Mutational analysis of an antibody Fv designed against Anaerotruncus acylphosphatase

The target was an acylphosphatase from Anaerotruncus, a member of a family of small enzymes that hydrolyze acyl phosphates. The site comprised one face of a helix, the adjacent edge of the β-sheet and nearby loop residues. All structures and binding effects described here were inferred by computation, not observed experimentally.

Target sequence: MQKIRWYVLVSGRVQDVGFRFFSRCLALLGGLTGWVRNRPDGRVELEIQGPQDRVNTFLRRMKKGTRRVQVETVETEPRETLPNEKHFIVRYDDI

Starting Fv: VH: EVQLVESGGGLVQPGGSLRLSCAASGFTFKLYDMHWVRQAPGKGLEWVSAIIVGDGKTYYADSVKGRFTISRDNSKNTLYLQMNSLRAEDTAVYYCARHLFFGVIRGGHGDVWGQGTLVTVSS VL: DIQMTQSPSSLSASVGDRVTITCQASQDVDSELNWYQQKPGKAPKLLIYDAKHLQTGVPSRFSGSGSGTDFTFTISSLQPEDIATYYCQQLYDSRWTFGQGTKVEIK

A model of the two together, with the target as the first chain:
């Protein structure tokens, strides 16, 4: 099955509200790989890889958010897929 | 800069065939879904066909299904539309368009359209 | 397929007027809806993406709102250069569909 990969930049009420955990749960449900981390400017960035229908479902569910997670903008850029990526990793902020 | 340039339009008789090309530049063509949209003279926009990167699936409007074939050559950064069994109602300007799922990061453009190529189907 | 119903089909307004165009989808398309401006002899130009976000370089008098099935496009103060036909488009499905278009003219 062919895979696609997106770099994704998310704004809104998305830091310190469980977004990274929410994203990891969505990625696991879809069998998707990649990573997510907070940016210093208050946005969250992620890369997501997998079958197109499952990646699309991930993005649509992520955009709907939760009671605490309120997504305002989602911006994307396609990326080359990474072979042998097995996990979806939460990355923590650098200093 | 992102550019899409359509070519291959012209005058053709009913029942004839024509192949449209769309040359892409300024972006990594192979990573983007691509679409054809047409507009008959004085009419609105009508979606024609799509080719999707992930699964390679192609989609067609019912009005063209079985007659038109969308394809792409990633080594040449070119999208194609093979049009067979042409009818008078296929007369239109044909646009190619690049799809982006939401917005483009870092000041890029979202969906991008070419300037179109005219296909006239007439006796 | 998802049908897009756009209203009105045409309108006339004076320079400086507020112009409102609506678009209704036959089923929920989330916020995956674009608005385009098309001037005669030109390709459509993207103005609003994802229902409400202004494309780079587009004047701030243009705006969009809505989600689900009901969407609104607004020109807060009509200018002479805004004479054009406007289209909504859903992108929820790979099988795109467009509204019928709204022709905007100056009185």
């Amino acid at each position: 099955m062919q895979k696609i990969r997106w770099y994704v930049l998310v704004s809104g009420r998305v830091q310190d509200v469980g977004f990274r955990f929410f994203s990891r749960c969505l990625a696991l449900l879809g069998g998707l790989t990649g990573w997510v981390r907070n940016r210093p400017d208050g946005r969250v960035e992620l890369e997501i890889q997998g079958p197109q229908d499952r990646v699309n479902t991930f993005l649509r569910r992520m955009k709907k958010g939760t009671r605490r997670v309120q997504v305002e903008t989602v911006e994307t850029e396609p990326r080359e897929t990474l072979p042998n990526e097995k996990h979806f990793i939460v990355r923590y902020d650098d200093i | 800069e992102v550019q899409l340039v359509e070519s291959g339009g012209g005058l053709v008789q009913p029942g004839g065939s024509l192949r449209l090309s769309c040359a892409a530049s300024g972006f990594t063509f192979k990573l983007y879904d691509m679409h054809w949209v047409r507009q008959a003279p004085g009419k609105g926009l009508e979606w024609v066909s799509a080719i999707i990167v992930g699964d390679g699936k192609t989609y067609y409007a019912d009005s063209v299904k079985g007659r038109f074939t969308i394809s792409r050559d990633n080594s040449k950064n070119t999208l194609y539309l093979q049009m067979n069994s042409l009818r008078a109602e296929d007369t239109a300007v044909y646009y190619c368009a690049r799809h982006l799922f939401f917005g483009v990061i870092r000041g890029g453009h979202g969906d991008v359209w070419g300037q179109g190529t005219l296909v006239t189907v007439s006796s | 397929d998802i049908q897009m119903t756009q209203s009105p089909s045409s309108l006339s307004a004076s320079v400086g007027d507020r112009v409102t165009i609506t678009c209704q989808a036959s089923q929920d398309v989330d916020s995956e809806l674009n608005w385009y401006q098309q001037k005669p002899g030109k390709a459509p130009k993207l103005l609003i993406y994802d229902a409400k976000h202004l494309q780079t370089g587009v004047p701030s008098r243009f705006s969009g709102s809505g989600s689900g099935t009901d969407f609104t496009f607004t020109i807060s103060s009509l200018q002479p250069e805004d004479i054009a036909t406007y289209y909504c488009q859903q992108l929820y499905d790979s099988r795109w569909t467009f509204g019928q278009g709204t022709k905007v003219e100056i009185k």

Numbering is sequential along each chain and follows no antibody scheme. Binder residues are marked VH or VL, and all others belong to the target.

In the starting model, CDR-H3 occupied the center of the site. VH L100 lay against target W6, VH F101 against W6, N56, L59 and R60, and VH F102 against L59, K63 and V74. To one side, VL E32, VL D50 and VL D30 formed salt bridges with helix residues R60, K63 and K64, respectively. To the other, CDR-H1 covered target P78, R79 and E80. Each trial was made from, and compared with, the best design up to that point, termed the working design.

In trial 1, VH I52T/G54A/F102L/V104R was predicted to be beneficial and became the working design. VH A54 kept a backbone hydrogen bond to target Q52 and added packing there, while VH R104 formed a main-chain hydrogen bond with strand residue T76, which the valine had only grazed. VH L102 retained L59 and met R60 but gave up K63 and V74, and VH position 52 remained marginal. The gains at Q52 and T76 may have driven the improvement, although no mutation was tested alone.

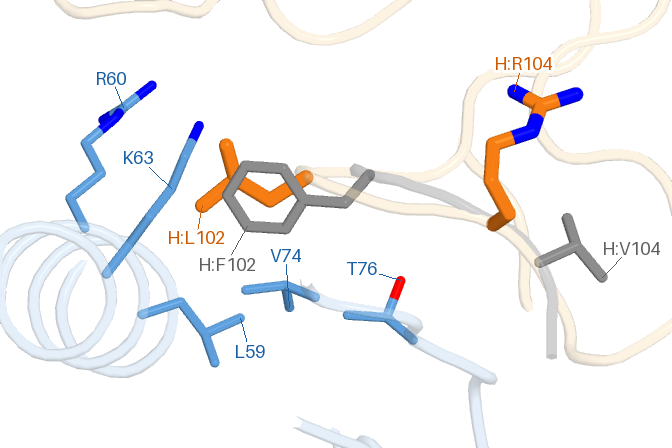
VH F102L and V104R with target L59, R60, K63, V74 and T76, showing old side chains in gray, new ones in orange and target residues in blue. Here and below, any dashes link polar atoms that lie close in one sampled model; the text counts only contacts that most of the models share.

In trial 2, VL S31Q/E32Q ranked far lower and was discarded. VL S31 had hydrogen-bonded to target K63, and VL E32 had both packed and paired with R60. The variant could not be placed reliably, so its contacts were unknown. Glutamine resembles glutamate in shape but lacks its charge, making loss of the salt bridge a plausible cause.

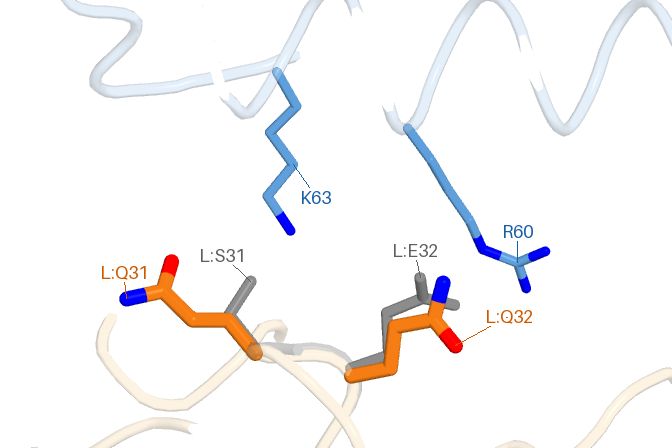
VL S31Q/E32Q, superimposed on the working design's pose, with target R60 and K63.

Trial 3 combined VH Y32G with VL H53T and was predicted to be strongly deleterious. The tyrosine had rested on target P78 and the histidine had hydrogen-bonded to the E72 backbone, whereas neither replacement held a stable contact. Packing was also lost between VH L31 and R79, VH L100 and T76, and VH F101 and W6. This spread suggested that the tyrosine ring might also brace neighboring binder residues.

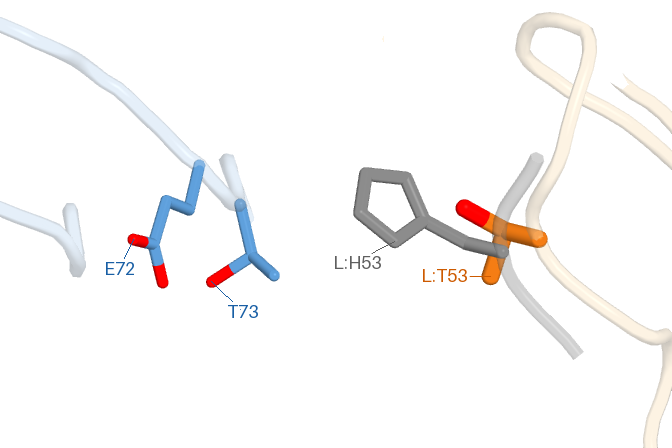
VL H53T beside target E72 and T73.

Trial 4, VH L31P/Y32F/I105R with VL Y92H, ranked far lower and yielded no dependable binding mode. Previously, VH L31 and VH Y32 had shared target P78, VH I105 had brushed T76 and E77, and VL Y92 had engaged R60 through packing and a backbone hydrogen bond. Proline may have distorted CDR-H1, or histidine may have covered R60 less well, but the effects could not be separated.

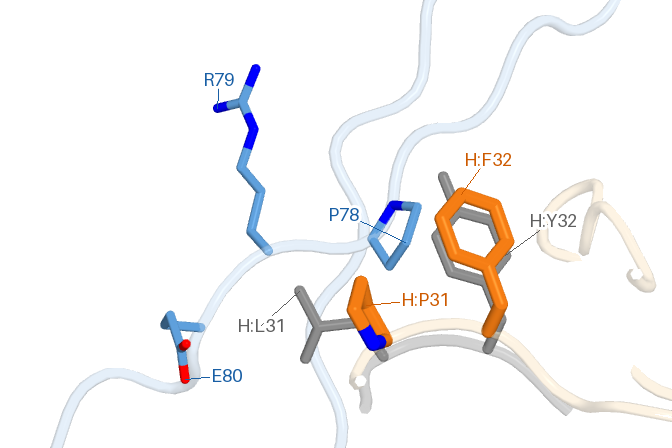
VH L31P/Y32F, overlaid on the working design's pose, with target P78, R79 and E80.

VH Y32D and VL D50L, paired in trial 5, were predicted to be strongly deleterious. The mutations removed the ring that lay on target P78 and the carboxylate that paired with K63, and the resulting pose was uncertain. Both substitutions appeared chemically mismatched, offering a charge to a nonpolar proline and a hydrocarbon to a charged lysine.

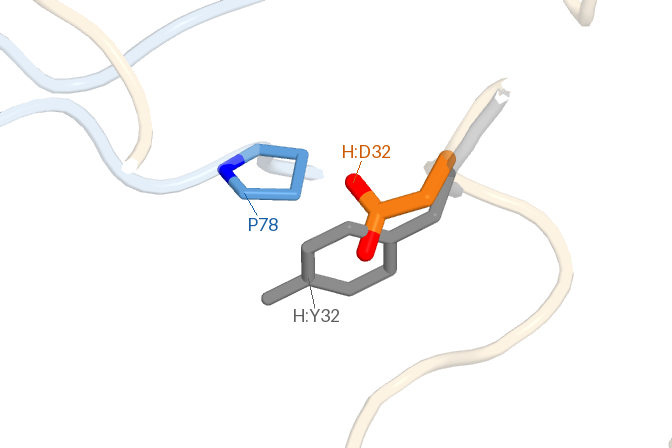
VH Y32D, placed in the working design's pose, beside target P78.

In trial 6, VH L100N/G103W ranked lower. VH W103 packed against target K63, T73 and V74, where glycine had made only glancing contact with V74, but VH N100 lost the leucine's packing on W6 and T76. The hydrogen bonds from VH A54 to Q52 and from VL H53 to E72 also disappeared, as did the contact of VH L102 with R60. The added aromatic surface apparently did not make up for these losses, and its bulk may have contributed to them.

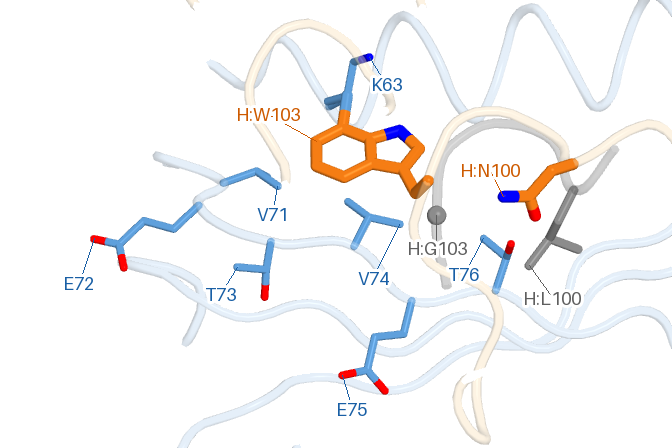
VH L100N/G103W with target K63 and the segment from V71 to T76.

Trial 7 introduced VH T52L and VL D30N/E32D/K52E, a combination predicted to be strongly deleterious. No reliable complex emerged. VH T52 and VL K52 had been peripheral in the working design, whereas VL D30 and VL E32 had formed salt bridges with target K64 and R60. Neutralizing one acid and shortening the other could have disrupted these pairs, and VL E52 may have been repelled by target E72.

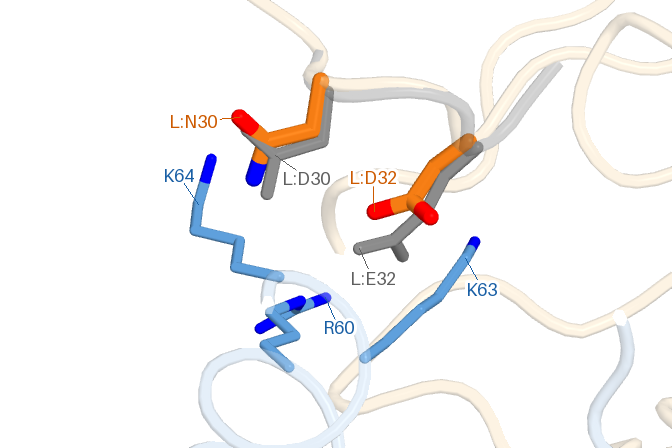
VL D30N/E32D, superimposed on the working design's pose, with target R60, K63 and K64.

In trial 8, VH T52R/L102F ranked higher and was carried forward. Where threonine had scarcely reached target Q52, VH R52 packed against it and formed a salt bridge with D53. The restored VH F102 regained K63 and V74 while keeping L59 and R60, thus spanning helix and strand. Elsewhere, VH A54 gained contact with Q2 and VH L100 lost contact with T76. The new charge pair and the broader aromatic packing could each have contributed.

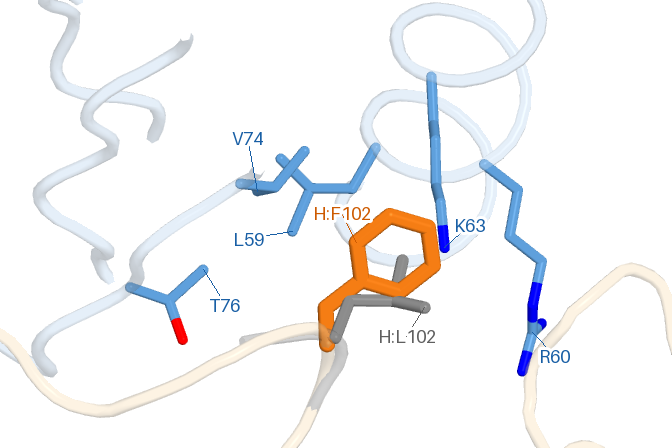
VH L102F among target L59, R60, K63, V74 and T76.

Trial 9, VH F102V with VL L91N, was predicted to be strongly deleterious, and the variant had no well-defined pose. VH F102 had contacted target L59, R60, K63 and V74, while VL L91 had only skimmed R60. A short, β-branched valine probably could not fill the space occupied by the ring, although an effect of the VL mutation was not excluded.

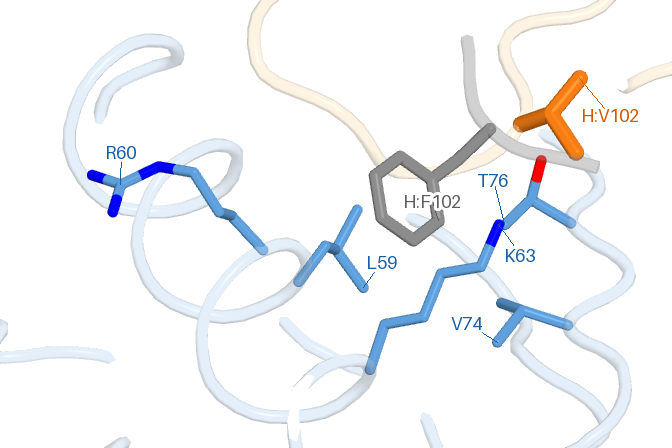
VH F102V with target L59, R60, K63, V74 and T76.

In trial 10, VH F101N/I105V ranked far lower and could not be positioned with confidence. VH F101 had sat among target W6, N56, L59 and R60 and made a backbone hydrogen bond to T76, which VH I105 touched only lightly. Placing a small polar amide in this central, substantially nonpolar recess was the likelier source of the penalty.

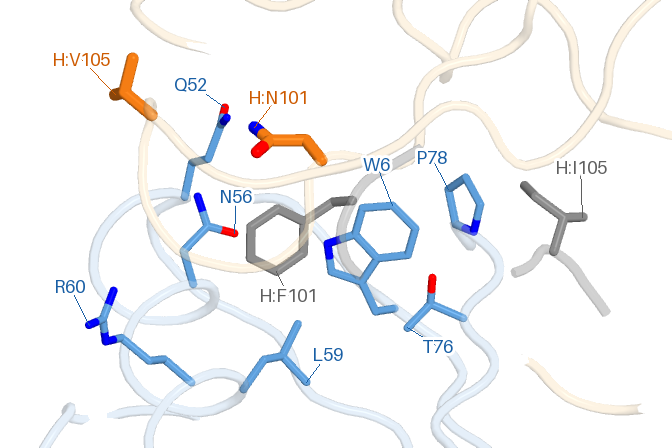
VH F101N/I105V with target W6, N56, L59, R60, T76 and neighboring residues.

Trial 11 joined VH F102V/I105L to VL S31D/W96R and was predicted to be strongly deleterious. The pose shifted, and VH V102 kept only target L59 of the phenylalanine's partners. VH F101 lost L59 and its hydrogen bond to T76, and VH A54 lost Q2. Neither VH L105 nor VL R96 held a persistent target contact. VL D31 replaced a hydrogen bond to K63 with a salt bridge, which seemingly could not offset the disturbed center.

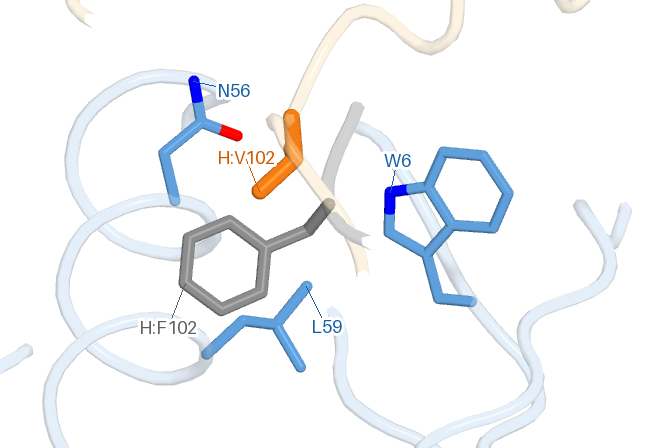
VH F102V, with the earlier binder overlaid on the new pose, beside target W6, N56 and L59.

In trial 12, VH Y32F/V53P was predicted to be beneficial and became the working design. VH F32 packed on target P78 as tyrosine had, suggesting that the hydroxyl was dispensable and that this mutation alone was unlikely to explain trial 4. VH P53, like valine, only grazed I4 and Q52, while VH A54 lost its packing on Q2 and its hydrogen bond to Q52. The contacts did not explain the gain, though proline may have stiffened CDR-H2 in a suitable conformation.

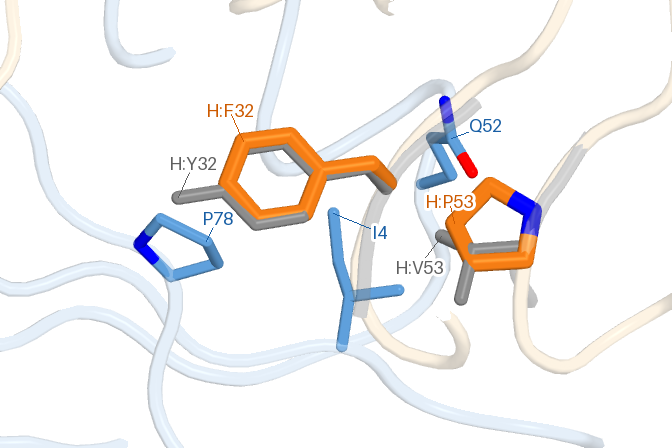
VH Y32F/V53P with target I4, Q52 and P78.

VH H99F/R106L, tested in trial 13, was predicted to be neutral and was not retained. VH R106 had lain across target Y7, L9 and E75, pairing with E77 but also approaching the like-charged R79. VH L106 packed on Y7, E75 and E77 and made a main-chain hydrogen bond with T76, while VH position 99 stayed out of steady contact. VH R104 gained a main-chain bond with V74 and VH A54 regained Q2, but VH F101 lost W6 and its bond to T76. Gains and losses appeared to cancel.

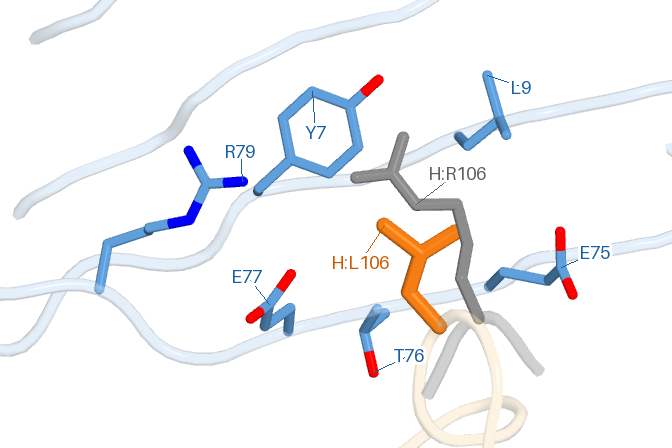
VH R106L with target Y7, L9, E75, T76, E77 and R79.

Trial 14, VH P53Q/F102V/I105V with VL H53R, ranked far lower and gave no trustworthy pose. Of the residues replaced, only VH F102 had packed substantially against the target. The result agreed with trials 9 and 11 in pointing to valine as too small for this position, though each time it was accompanied by other mutations.

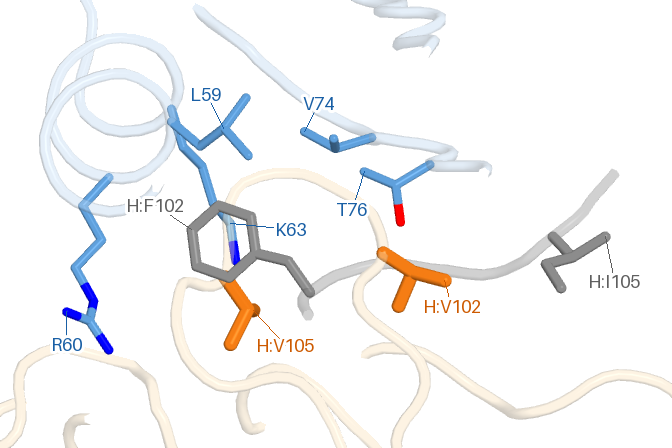
VH F102V/I105V, overlaid on the working design's pose, with target L59, R60, K63, V74 and T76.

In trial 15, VH L31F/R52G/A54G with VL R95P was predicted to be strongly deleterious. VH G52 lost the arginine's packing on target Q52 and its salt bridge with D53. In the center, VH L100 and VH F101 both parted from W6, and contact with N56 passed from VH F101 to VH F102. These losses apparently outweighed the extension of VH F31 to E80 and a new backbone hydrogen bond between VH D55 and Q2. VH position 54 and VL position 95 had little or no contact before or after.

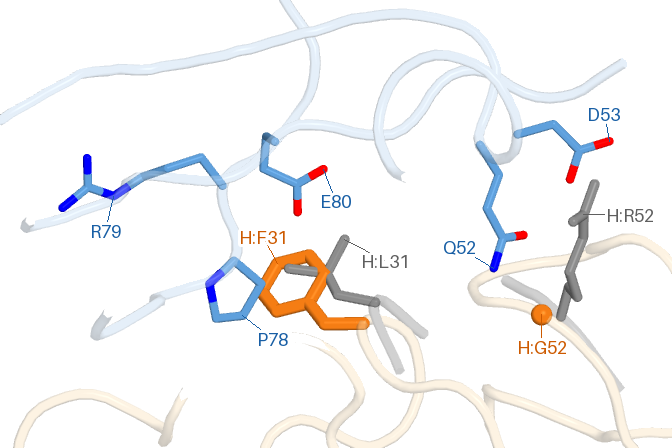
VH L31F/R52G with target Q52, D53, P78, R79 and E80.

Trial 16 combined VH A54Y/G103I/I105Q with VL H53Q and ranked far lower, with no reliably modelled complex. None of the original residues had more than slight contact with the target, so lost interactions offered little explanation. Tyrosine may have crowded the target's N-terminal residues, or isoleucine may have blocked a CDR-H3 conformation accessible to glycine.

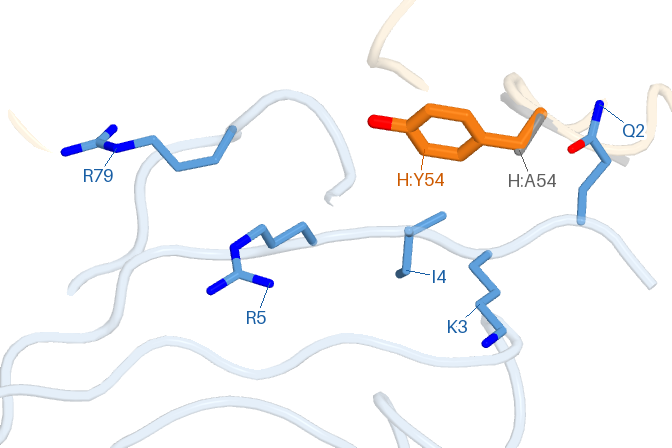
VH A54Y near target Q2, K3, I4, R5 and R79.

In trial 17, VH F32V/P53H was predicted to be strongly deleterious. VH H53 packed on target I4, which proline had only brushed, but VH V32 hardly reached P78. VH L100 also lost W6, and VH F101 lost L59 and R60. As in trial 3, removal of the ring at VH position 32 coincided with reduced CDR-H3 packing, consistent with a supporting role.

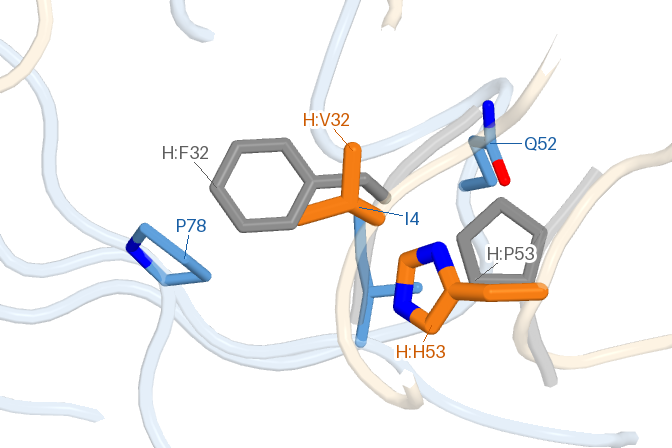
VH F32V/P53H with target I4, Q52 and P78.

The best design overall was that of trial 12, which ranked far higher than the start and had a confidently predicted interface. It accumulated the changes of trials 1, 8 and 12, for a net difference of VH Y32F/I52R/V53P/G54A/V104R, with VL unchanged.

Final Fv: VH: EVQLVESGGGLVQPGGSLRLSCAASGFTFKLFDMHWVRQAPGKGLEWVSAIRPADGKTYYADSVKGRFTISRDNSKNTLYLQMNSLRAEDTAVYYCARHLFFGRIRGGHGDVWGQGTLVTVSS VL: DIQMTQSPSSLSASVGDRVTITCQASQDVDSELNWYQQKPGKAPKLLIYDAKHLQTGVPSRFSGSGSGTDFTFTISSLQPEDIATYYCQQLYDSRWTFGQGTKVEIK

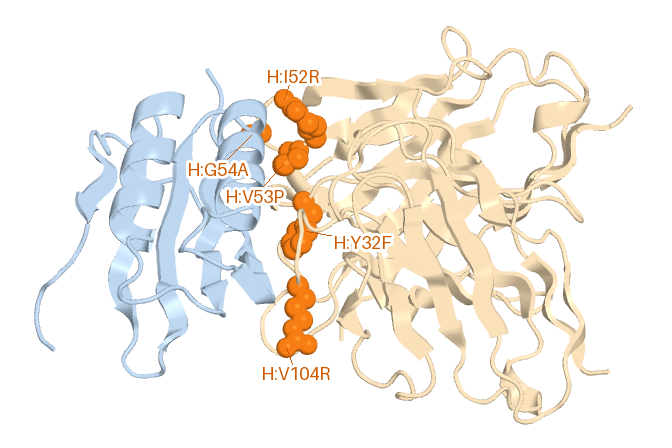
The final complex, with the target in pale blue, the binder in pale orange and side chains that differ from the start as orange spheres.

Taken together, the predictions favored a hydrophobic center flanked by complementary charges, although every trial changed several residues and individual roles remained inferences. The center called for leucine at VH position 100 against target W6, and phenylalanines at VH positions 101 and 102 across W6, L59, R60 and V74. Backbone hydrogen bonds from VH F101 and VH R104 tied this loop to T76. An aromatic ring at VH position 32 was preferred over P78, beside the nonpolar VH L31.

Around this center, the predictions favored acidic side chains at VL positions 30, 32 and 50 opposite target K64, R60 and K63, supported by VL S31 and VL Y92. Long basic side chains at VH positions 52 and 30 complemented D53 and E80, whereas VH position 106 appeared to accept either arginine or leucine. The predictions disfavored variants that put small or polar residues in the center, removed the ring at VH position 32, disrupted the salt bridges to the helix or replaced VH G103 with a bulky residue, even when new contacts formed elsewhere.